# Side-chain recognition between a nanobody and a transthyretin/hydroxyisourate hydrolase domain

The target is a transthyretin/hydroxyisourate hydrolase domain-containing protein from Actinomycetes.

Target sequence: MKLSIHITDSAFGVAAADVDVLLRCHVDGGWKDLVRGRTGADGTLAVWSGAPLESGVYQLVCDLDGYYAILGTVPLHPRAIVEFRVSDPVADLHLPLVVSSHSCLSYRGVS

Starting nanobody, numbered sequentially rather than by an antibody scheme: EVQLVESGGGLVQAGGSLRLSCVASGITISGRLMAWYRQPPGNERDWVATITIGMPFYADSVKGRFTVSRDNAKNTLYLQMNSLEPEDTATYYCWDNDDQIWGQGTLVTVSS

A model of the two together, with the target as the first chain:
């Protein structure tokens, strides 16, 4: 299974590089951290690859305060949290995220 | 530069236990997504267990019998294998997600 995210900054039409991303899993009424990563120069991160990801509910937590601080802006959303379901432990999942200082949009990518 | 070296494999009777070690060099394993795989003779490499920051994951065939852990001070990943069955016979591999690097493997043979 491969779980990937692609973050773009819609205000400037560029990739959102160096965004800190956390994957966490819903367990027992709370959240367990699984893996951390940072988007590359093209705004992408392979958050999870190779191993199966157990069926369940997950979140990608993207640090927008950190990203926009370098740009000198305070964003409306200090972080973008994308909650999603994994139904097939071996199926690939791609999650684009389009951000600005005042908006977040996430959807399932097709490739 | 990045290397993973497995050890601790051997011959064991069914019902026995073994602990596999994977010593990493060129990386710090703390907080990394890492896994154990196994390849039975003549078969594909199968996923066994994954260790994350906050919790482990296991294949159904090993749940309750195998435990993955790590010792950050020794930069070493472990697989504790209990209640071994002949079907557990395989070469066991350590894997690192970030660099997508495999170890050389260590052979485990479980006799009936």
């Amino acid at each position: 299974m491969k779980l990937s995210i692609h973050i773009t900054d819609s205000a400037f039409g560029v990739a959102a590089a160096d965004v800190d991303v956390l994957l966490r899993c819903h367990v027992d009424g709370g959240w367990k951290d699984l893996v951390r990563g940072r988007t590359g120069a093209d705004g992408t991160l392979a958050v999870w690859s190779g191993a199966p990801l157990e069926s369940g509910v997950y979140q990608l937590v993207c640090d927008l305060d950190g990203y926009y601080a370098i740009l000198g802006t305070v964003p409306l959303h200090p972080r973008a949290i994308v909650e999603f379901r994994v139904s097939d432990p071996v199926a690939d999942l791609h999650l684009p995220l389009v951000v600005s200082s005042h908006s977040c949009l996430s959807y399932r990518g097709v490739s | 530069e990045v290397q993973l070296v497995e050890s601790g494999g051997g011959l064991v009777q069914a019902g026995g236990s073994l602990r596999l070690s994977c010593v990493a060099s060129g990386i710090t394993i703390s907080g990394r997504l890492m896994a154990w795989y196994r390849q039975p003779p003549g078969n594909e490499r199968d996923w066994v267990a994954t260790i994350t920051i906050g919790m482990p994951f296991y294949a159904d065939s090993v749940k309750g019998r195998f435990t993955v852990s790590r010792d950050n001070a020794k930069n070493t990943l472990y697989l504790q294998m209990n209640s071994l069955e002949p079907e557990d016979t395989a070469t066991y591999y350590c894997w690192d997600n970030d660099d997508q690097i495999w170890g050389q493997g260590t052979l485990v043979t479980v006799s009936s």

All structures and binding outcomes here are computed, and none has been measured.

## Step 1: G54D

The binder's Gly54, in CDR2, forms a backbone-to-backbone hydrogen bond with target Asp33. For the G54D variant, predicted binding improves, and it becomes the working design.

Asp54 keeps that bond, adds another to the backbone of Asp33, and rests against target Lys32 and Asp33. These additions, perhaps helped by the lysine's positive charge, seem to outweigh the cost of bringing two acids together.

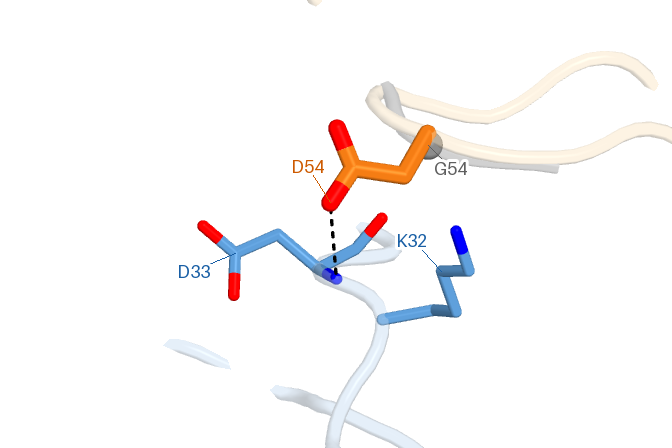
G54D beside target Lys32 and Asp33, with the old side chain in gray, the new one in orange and target residues in blue. Here and below, any dashes link polar atoms that lie close in one sampled model; some don't hold up in repeat predictions, and the text doesn't count them.

## Step 2: N97H

In CDR3, the binder's Asn97 hydrogen-bonds to both the backbone and side chain of target Ser49. Under N97H, the predicted affinity moves upward, and the change is carried forward.

His97 preserves both bonds and also lies against target Trp48 and Ser49. Its ring probably helps by supplying a packing surface without giving up polar atoms.

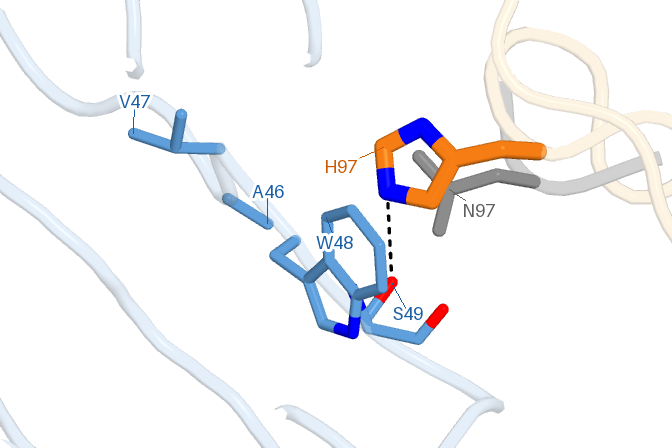
N97H with target Ala46, Val47, Trp48 and Ser49.

## Step 3: I53F

The binder's Ile53, in CDR2, contacts the target strand from Asp33 to Arg36 and pairs its backbone with Leu34. The I53F variant should bind far less tightly than the working design, so isoleucine stays.

The model finds no reliable placement for this binder. A rigid aromatic ring may be a poor fit where a compact, branched side chain lets the backbones meet.

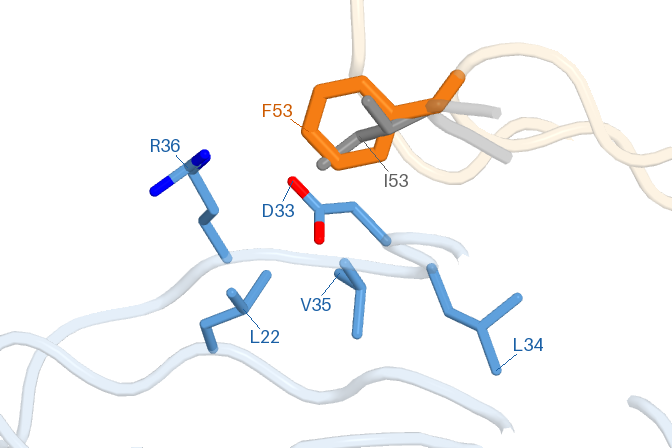
I53F with target Leu22 and Asp33 through Arg36.

## Step 4: D54R

The binder's Asp54 touches target Lys32 and hydrogen-bonds to the backbone of Asp33, close to that residue's negative charge. Carrying D54R, the binder is predicted to underperform the working design by a wide margin, and the change is dropped.

No dependable complex emerges. Arginine might seem a natural partner for Asp33, but its length, or its positive charge near Lys32, may count for more.

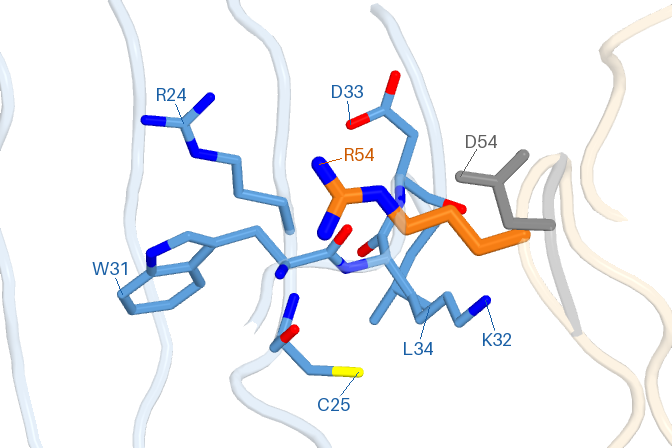
D54R laid onto the earlier design's pose, with target Arg24, Cys25 and Trp31 through Leu34.

## Step 5: L33Y+T50D+D54Y

The binder's Leu33, in CDR1, lies against target Val35 and Trp48. Its Thr50, in CDR2, also meets Trp48, while Asp54 adjoins target Lys32 and Asp33. For this triple variant, binding probably deteriorates sharply, and the working design stands.

The binder's position is too uncertain to assign contacts. Two added rings and a charge beside a tryptophan are all plausible burdens, but this step cannot separate them.

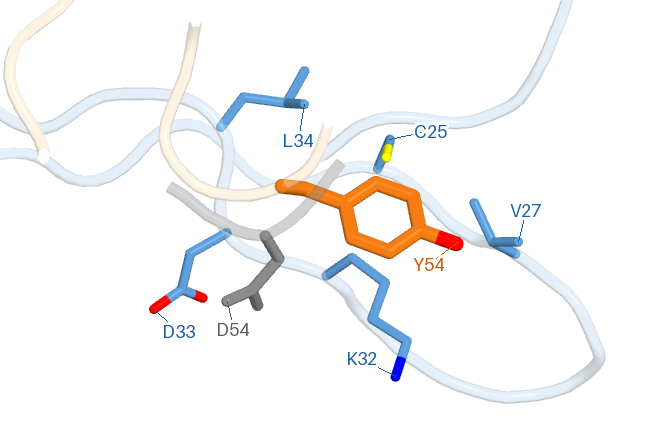
D54Y with target Cys25, Val27, Lys32, Asp33 and Leu34.

## Step 6: L33F+I53H+H97S

Here the binder's Leu33 covers target Val35 and Trp48, Ile53 follows the strand around Leu34, and His97 engages Trp48 and Ser49. Under L33F+I53H+H97S, the computed affinity falls steeply, and none of the changes is kept.

The prediction does not settle on a binding arrangement. With three contact points altered together, no single change can take the blame.

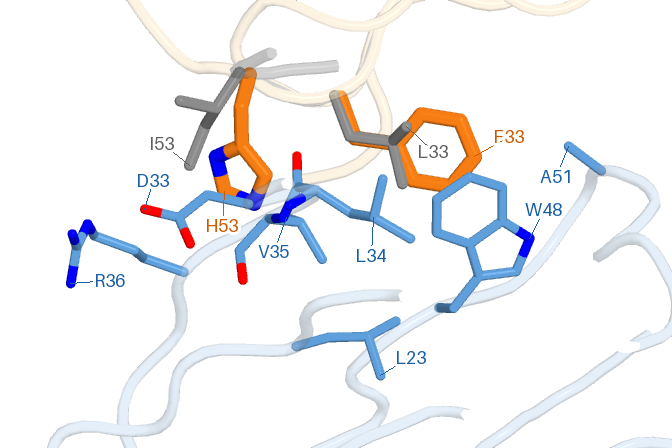
I53H and L33F laid onto the earlier design's pose, with target residues including Leu34, Val35 and Trp48.

## Step 7: I53N

The binder's Ile53 presents a hydrocarbon surface to target Asp33 through Arg36. The I53N variant should bind much more weakly than the working design, and it is set aside.

It yields no trustworthy pose. Asparagine is near isoleucine in size but polar, whereas phenylalanine is nonpolar but larger. Together they suggest that this site needs both the shape and the hydrophobicity of isoleucine.

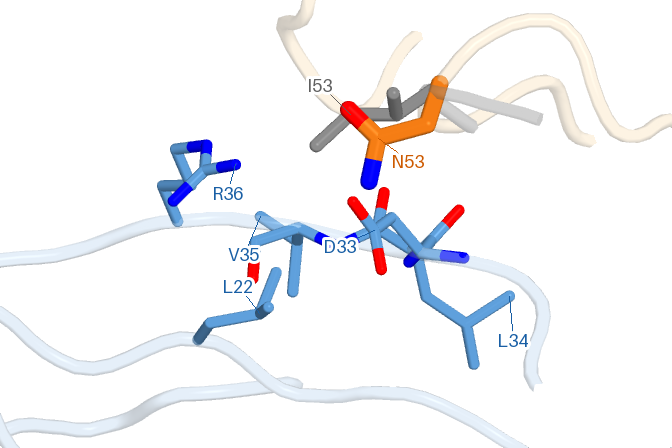
I53N with target Leu22 and Asp33 through Arg36.

## Step 8: L33N

The binder's Leu33 bridges target Val35 and Trp48. With L33N, the binder is expected to fall far short of the working design, so leucine remains.

Asn33 reaches only Val35. The binder's His97 also loses target Trp48 and its Trp95 loses Gly50, although its Trp47 picks up Ala51. Leucine's nonpolar surface therefore appears to support packing beyond its own contacts.

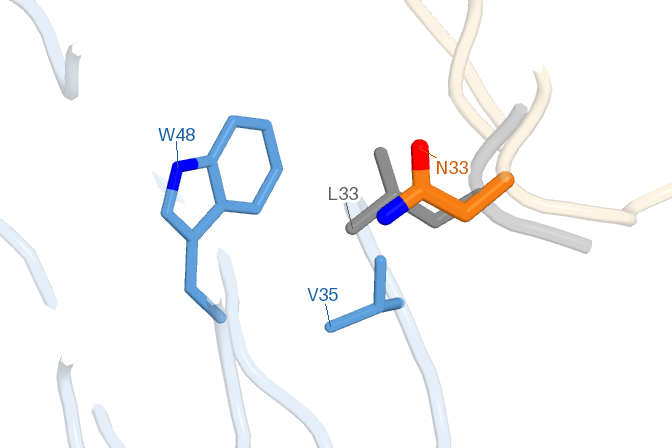
L33N with target Val35 and Trp48.

## Step 9: D54Y

The binder's Asp54, which sits against target Lys32 and Asp33, is now changed alone. For the D54Y variant, predicted binding deteriorates severely, and aspartate is retained.

No credible docking is found. This change is thus enough to produce a loss like that in step 5, though its companions there are not cleared. Tyrosine and arginine are both bulky and lack an acidic group, and either feature could matter.

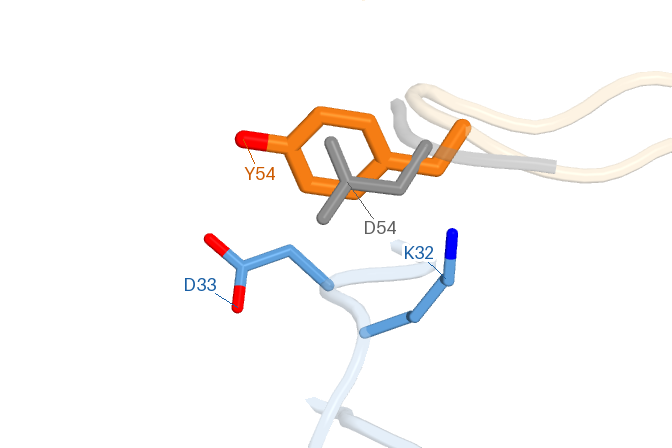
D54Y with target Lys32 and Asp33.

## Step 10: H97Q

The binder's His97 combines packing against target Trp48 with hydrogen bonds to Ser49. Under H97Q, the predicted affinity hardly moves, and the working design keeps histidine.

Gln97 still touches Trp48 and bonds to the backbones of target Val47 and Ser49. A ring is apparently unnecessary if a polar side chain can reach both the tryptophan and the backbone.

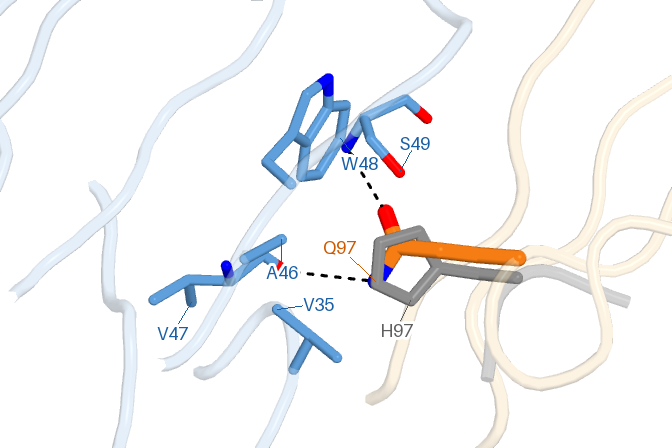
H97Q with target Val35 and Ala46 through Ser49.

## Step 11: D54E+P56I+F57Y

In CDR2, the binder's Asp54 meets target Lys32 and Asp33, Pro56 has no steady contact, and Phe57 touches target Leu34, Trp48 and Glu54. The D54E+P56I+F57Y variant should bind more tightly, and it becomes the working design.

The binder's Glu54 reproduces the aspartate's interactions, and Ile56 forms no lasting contact. Tyr57 keeps target Leu34 and Glu54 but leaves Trp48, while His97 loses its bond to the Ser49 side chain. The contacts do not explain the gain, which can be credited only to the three changes together.

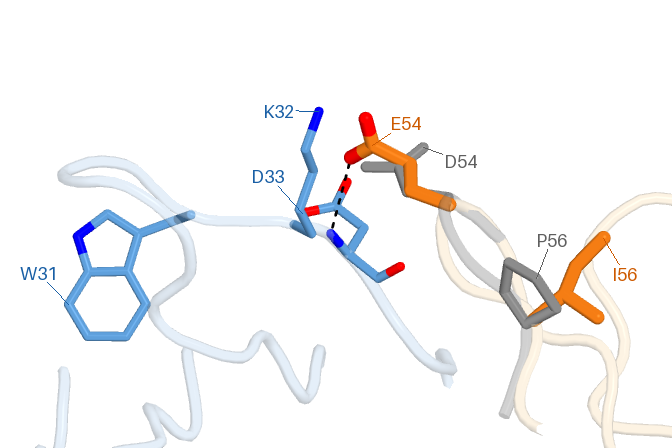
D54E and P56I with target Trp31, Lys32 and Asp33.

## Step 12: H97N

The binder's His97 now rests on target Trp48 and Ser49 and bonds to the serine's backbone. Carrying H97N, the binder is predicted to underperform the working design, so histidine stays.

Asn97 holds the backbone bond but loses the packing, and a regained bond from the binder's Gln100 to Ser49 does not appear to compensate. As step 2 suggests, asparagine is probably too short to cover Trp48.

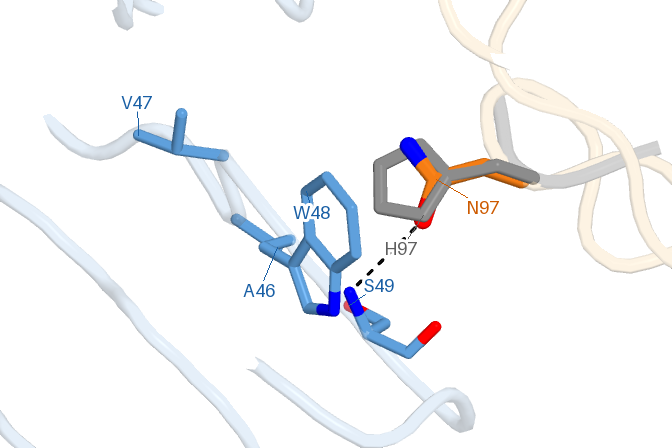
H97N with target Ala46, Val47, Trp48 and Ser49.

## Step 13: H97L

The binder's His97 offers a ring to target Trp48 and a hydrogen bond to the Ser49 backbone. For the H97L variant, binding probably deteriorates greatly, and the change is discarded.

Leu97 has no stable contact with the target, although the binder's Trp47 gains Ala51. Leucine's side chain cannot form hydrogen bonds, which suggests that a polar anchor is needed to hold this position against the strand.

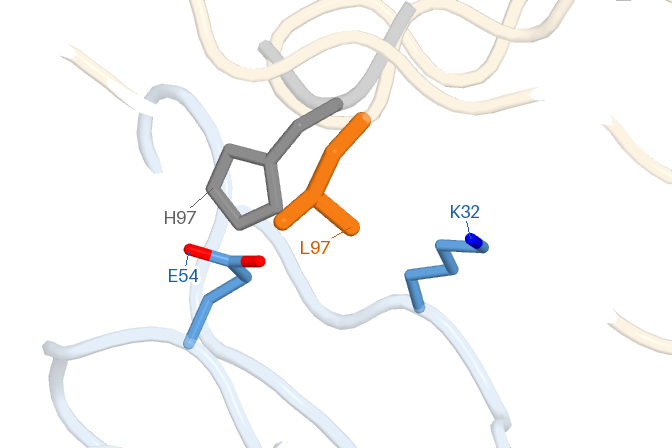
H97L with the old binder laid onto the new pose, showing target Lys32 and Glu54.

## Step 14: L33Y

The binder's Leu33 makes purely nonpolar contact with target Val35 and Trp48. Under L33Y, the modelled affinity moves downward, and the working design is unchanged.

Tyr33 keeps both partners, reaches target Ala51, and hydrogen-bonds to Trp48 and the backbones of Ser49 and Ala51. Elsewhere, the binder's Trp47 gains Ala51 and His97 recovers its bond to the Ser49 side chain. These richer contacts do not account for the decline. Fitting the ring or burying its hydroxyl may cost more than the bonds return.

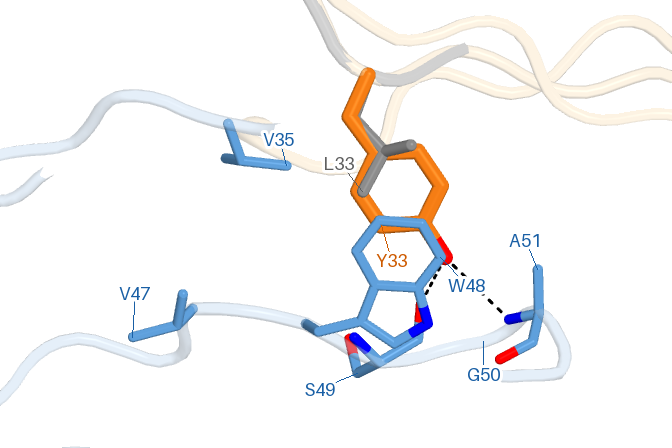
L33Y with target Val35 and Val47 through Ala51.

## Step 15: L33R

The binder's Leu33 shares target Trp48 with Thr50, Thr52 and His97, and also touches Val35. The L33R variant should bind far less tightly than the working design, and it is not adopted.

Arg33 retains both contacts and bonds to the target's Ser49 backbone. The binder's Trp47 gains Ala51 and Tyr57 gains Trp48, but Thr50 and His97 lose Trp48, and Trp95 loses Gly50. A long, charged side chain seems to unsettle its neighbors on this nonpolar patch.

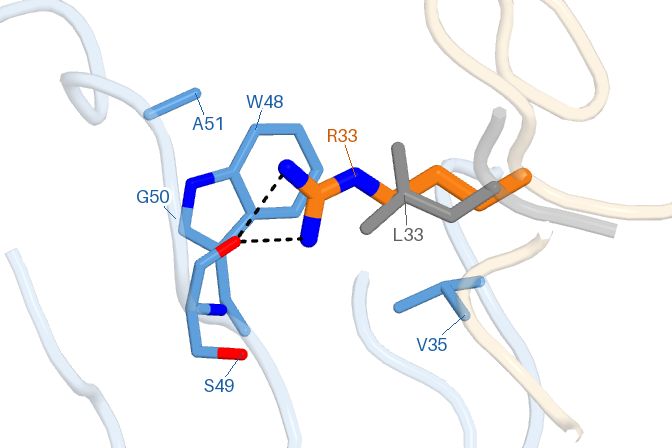
L33R with target Val35 and Trp48 through Ala51.

## Step 16: T52Y+E54N+M55W

The binder's Thr52 touches target Leu34 and Trp48, its Glu54 adjoins Lys32 and Asp33, and its Met55 lies against Val27, Lys32 and Leu34. With T52Y+E54N+M55W, the binder is predicted to trail the working design by a long way, and all three changes are dropped.

The complex cannot be modelled with confidence. Crowding by two large rings or removal of the acid could be responsible, but their effects are not isolated.

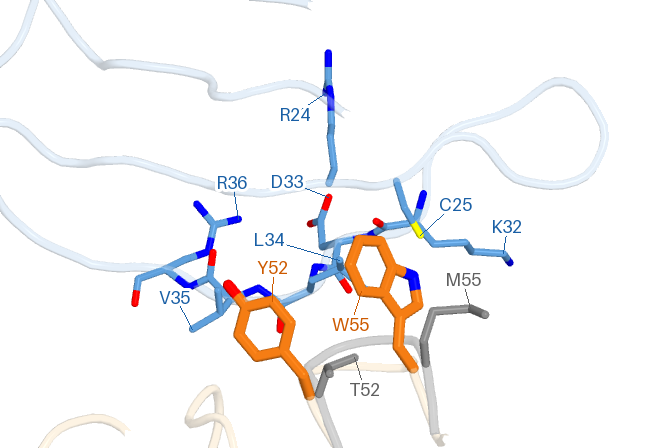
M55W and T52Y laid onto the earlier design's pose, with target residues including Lys32 through Arg36.

## What the target asks of a binder

The best design carries G54E+P56I+F57Y+N97H. It is predicted to bind far better than the starting nanobody, with a confidently modelled interface.

Final sequence: EVQLVESGGGLVQAGGSLRLSCVASGITISGRLMAWYRQPPGNERDWVATITIEMIYYADSVKGRFTVSRDNAKNTLYLQMNSLEPEDTATYYCWDHDDQIWGQGTLVTVSS

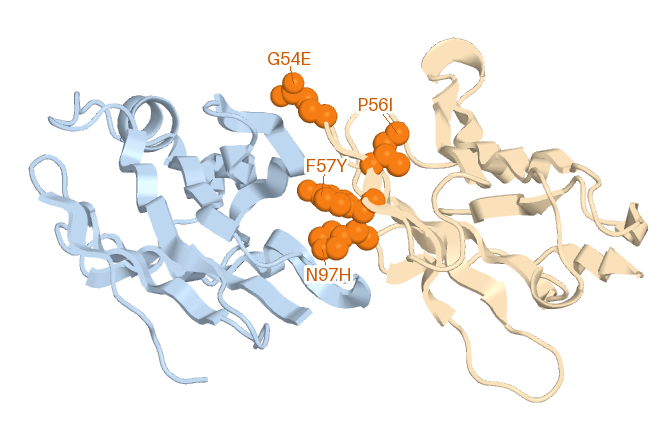
The final complex, with the target in pale blue, the binder in pale orange and side chains that differ from the start as orange spheres.

The predictions favor a binder that pairs its CDR2 backbone with target Asp33 and Leu34 while surrounding Trp48. Along that strand, binder position 53 prefers isoleucine to a ring or a small amide. Position 54 favors an acid despite the nearby target Asp33: aspartate helps alone, and glutamate serves alongside Ile56 and Tyr57.

At target Trp48, the predictions favor leucine at binder position 33, with asparagine, tyrosine and arginine all faring worse. Position 97 needs a polar side chain that reaches Trp48 and bonds to the Ser49 backbone, as histidine and glutamine do. The binder's Tyr37, Trp47, Thr50, Thr52, Met55, Tyr57 and Trp95 complete the interface, but none is tested alone.

The models argue against aromatic rings at binder positions 53 and 54, arginine at 33 or 54, and leucine at 97. They also caution against choosing a side chain simply because it makes more hydrogen bonds.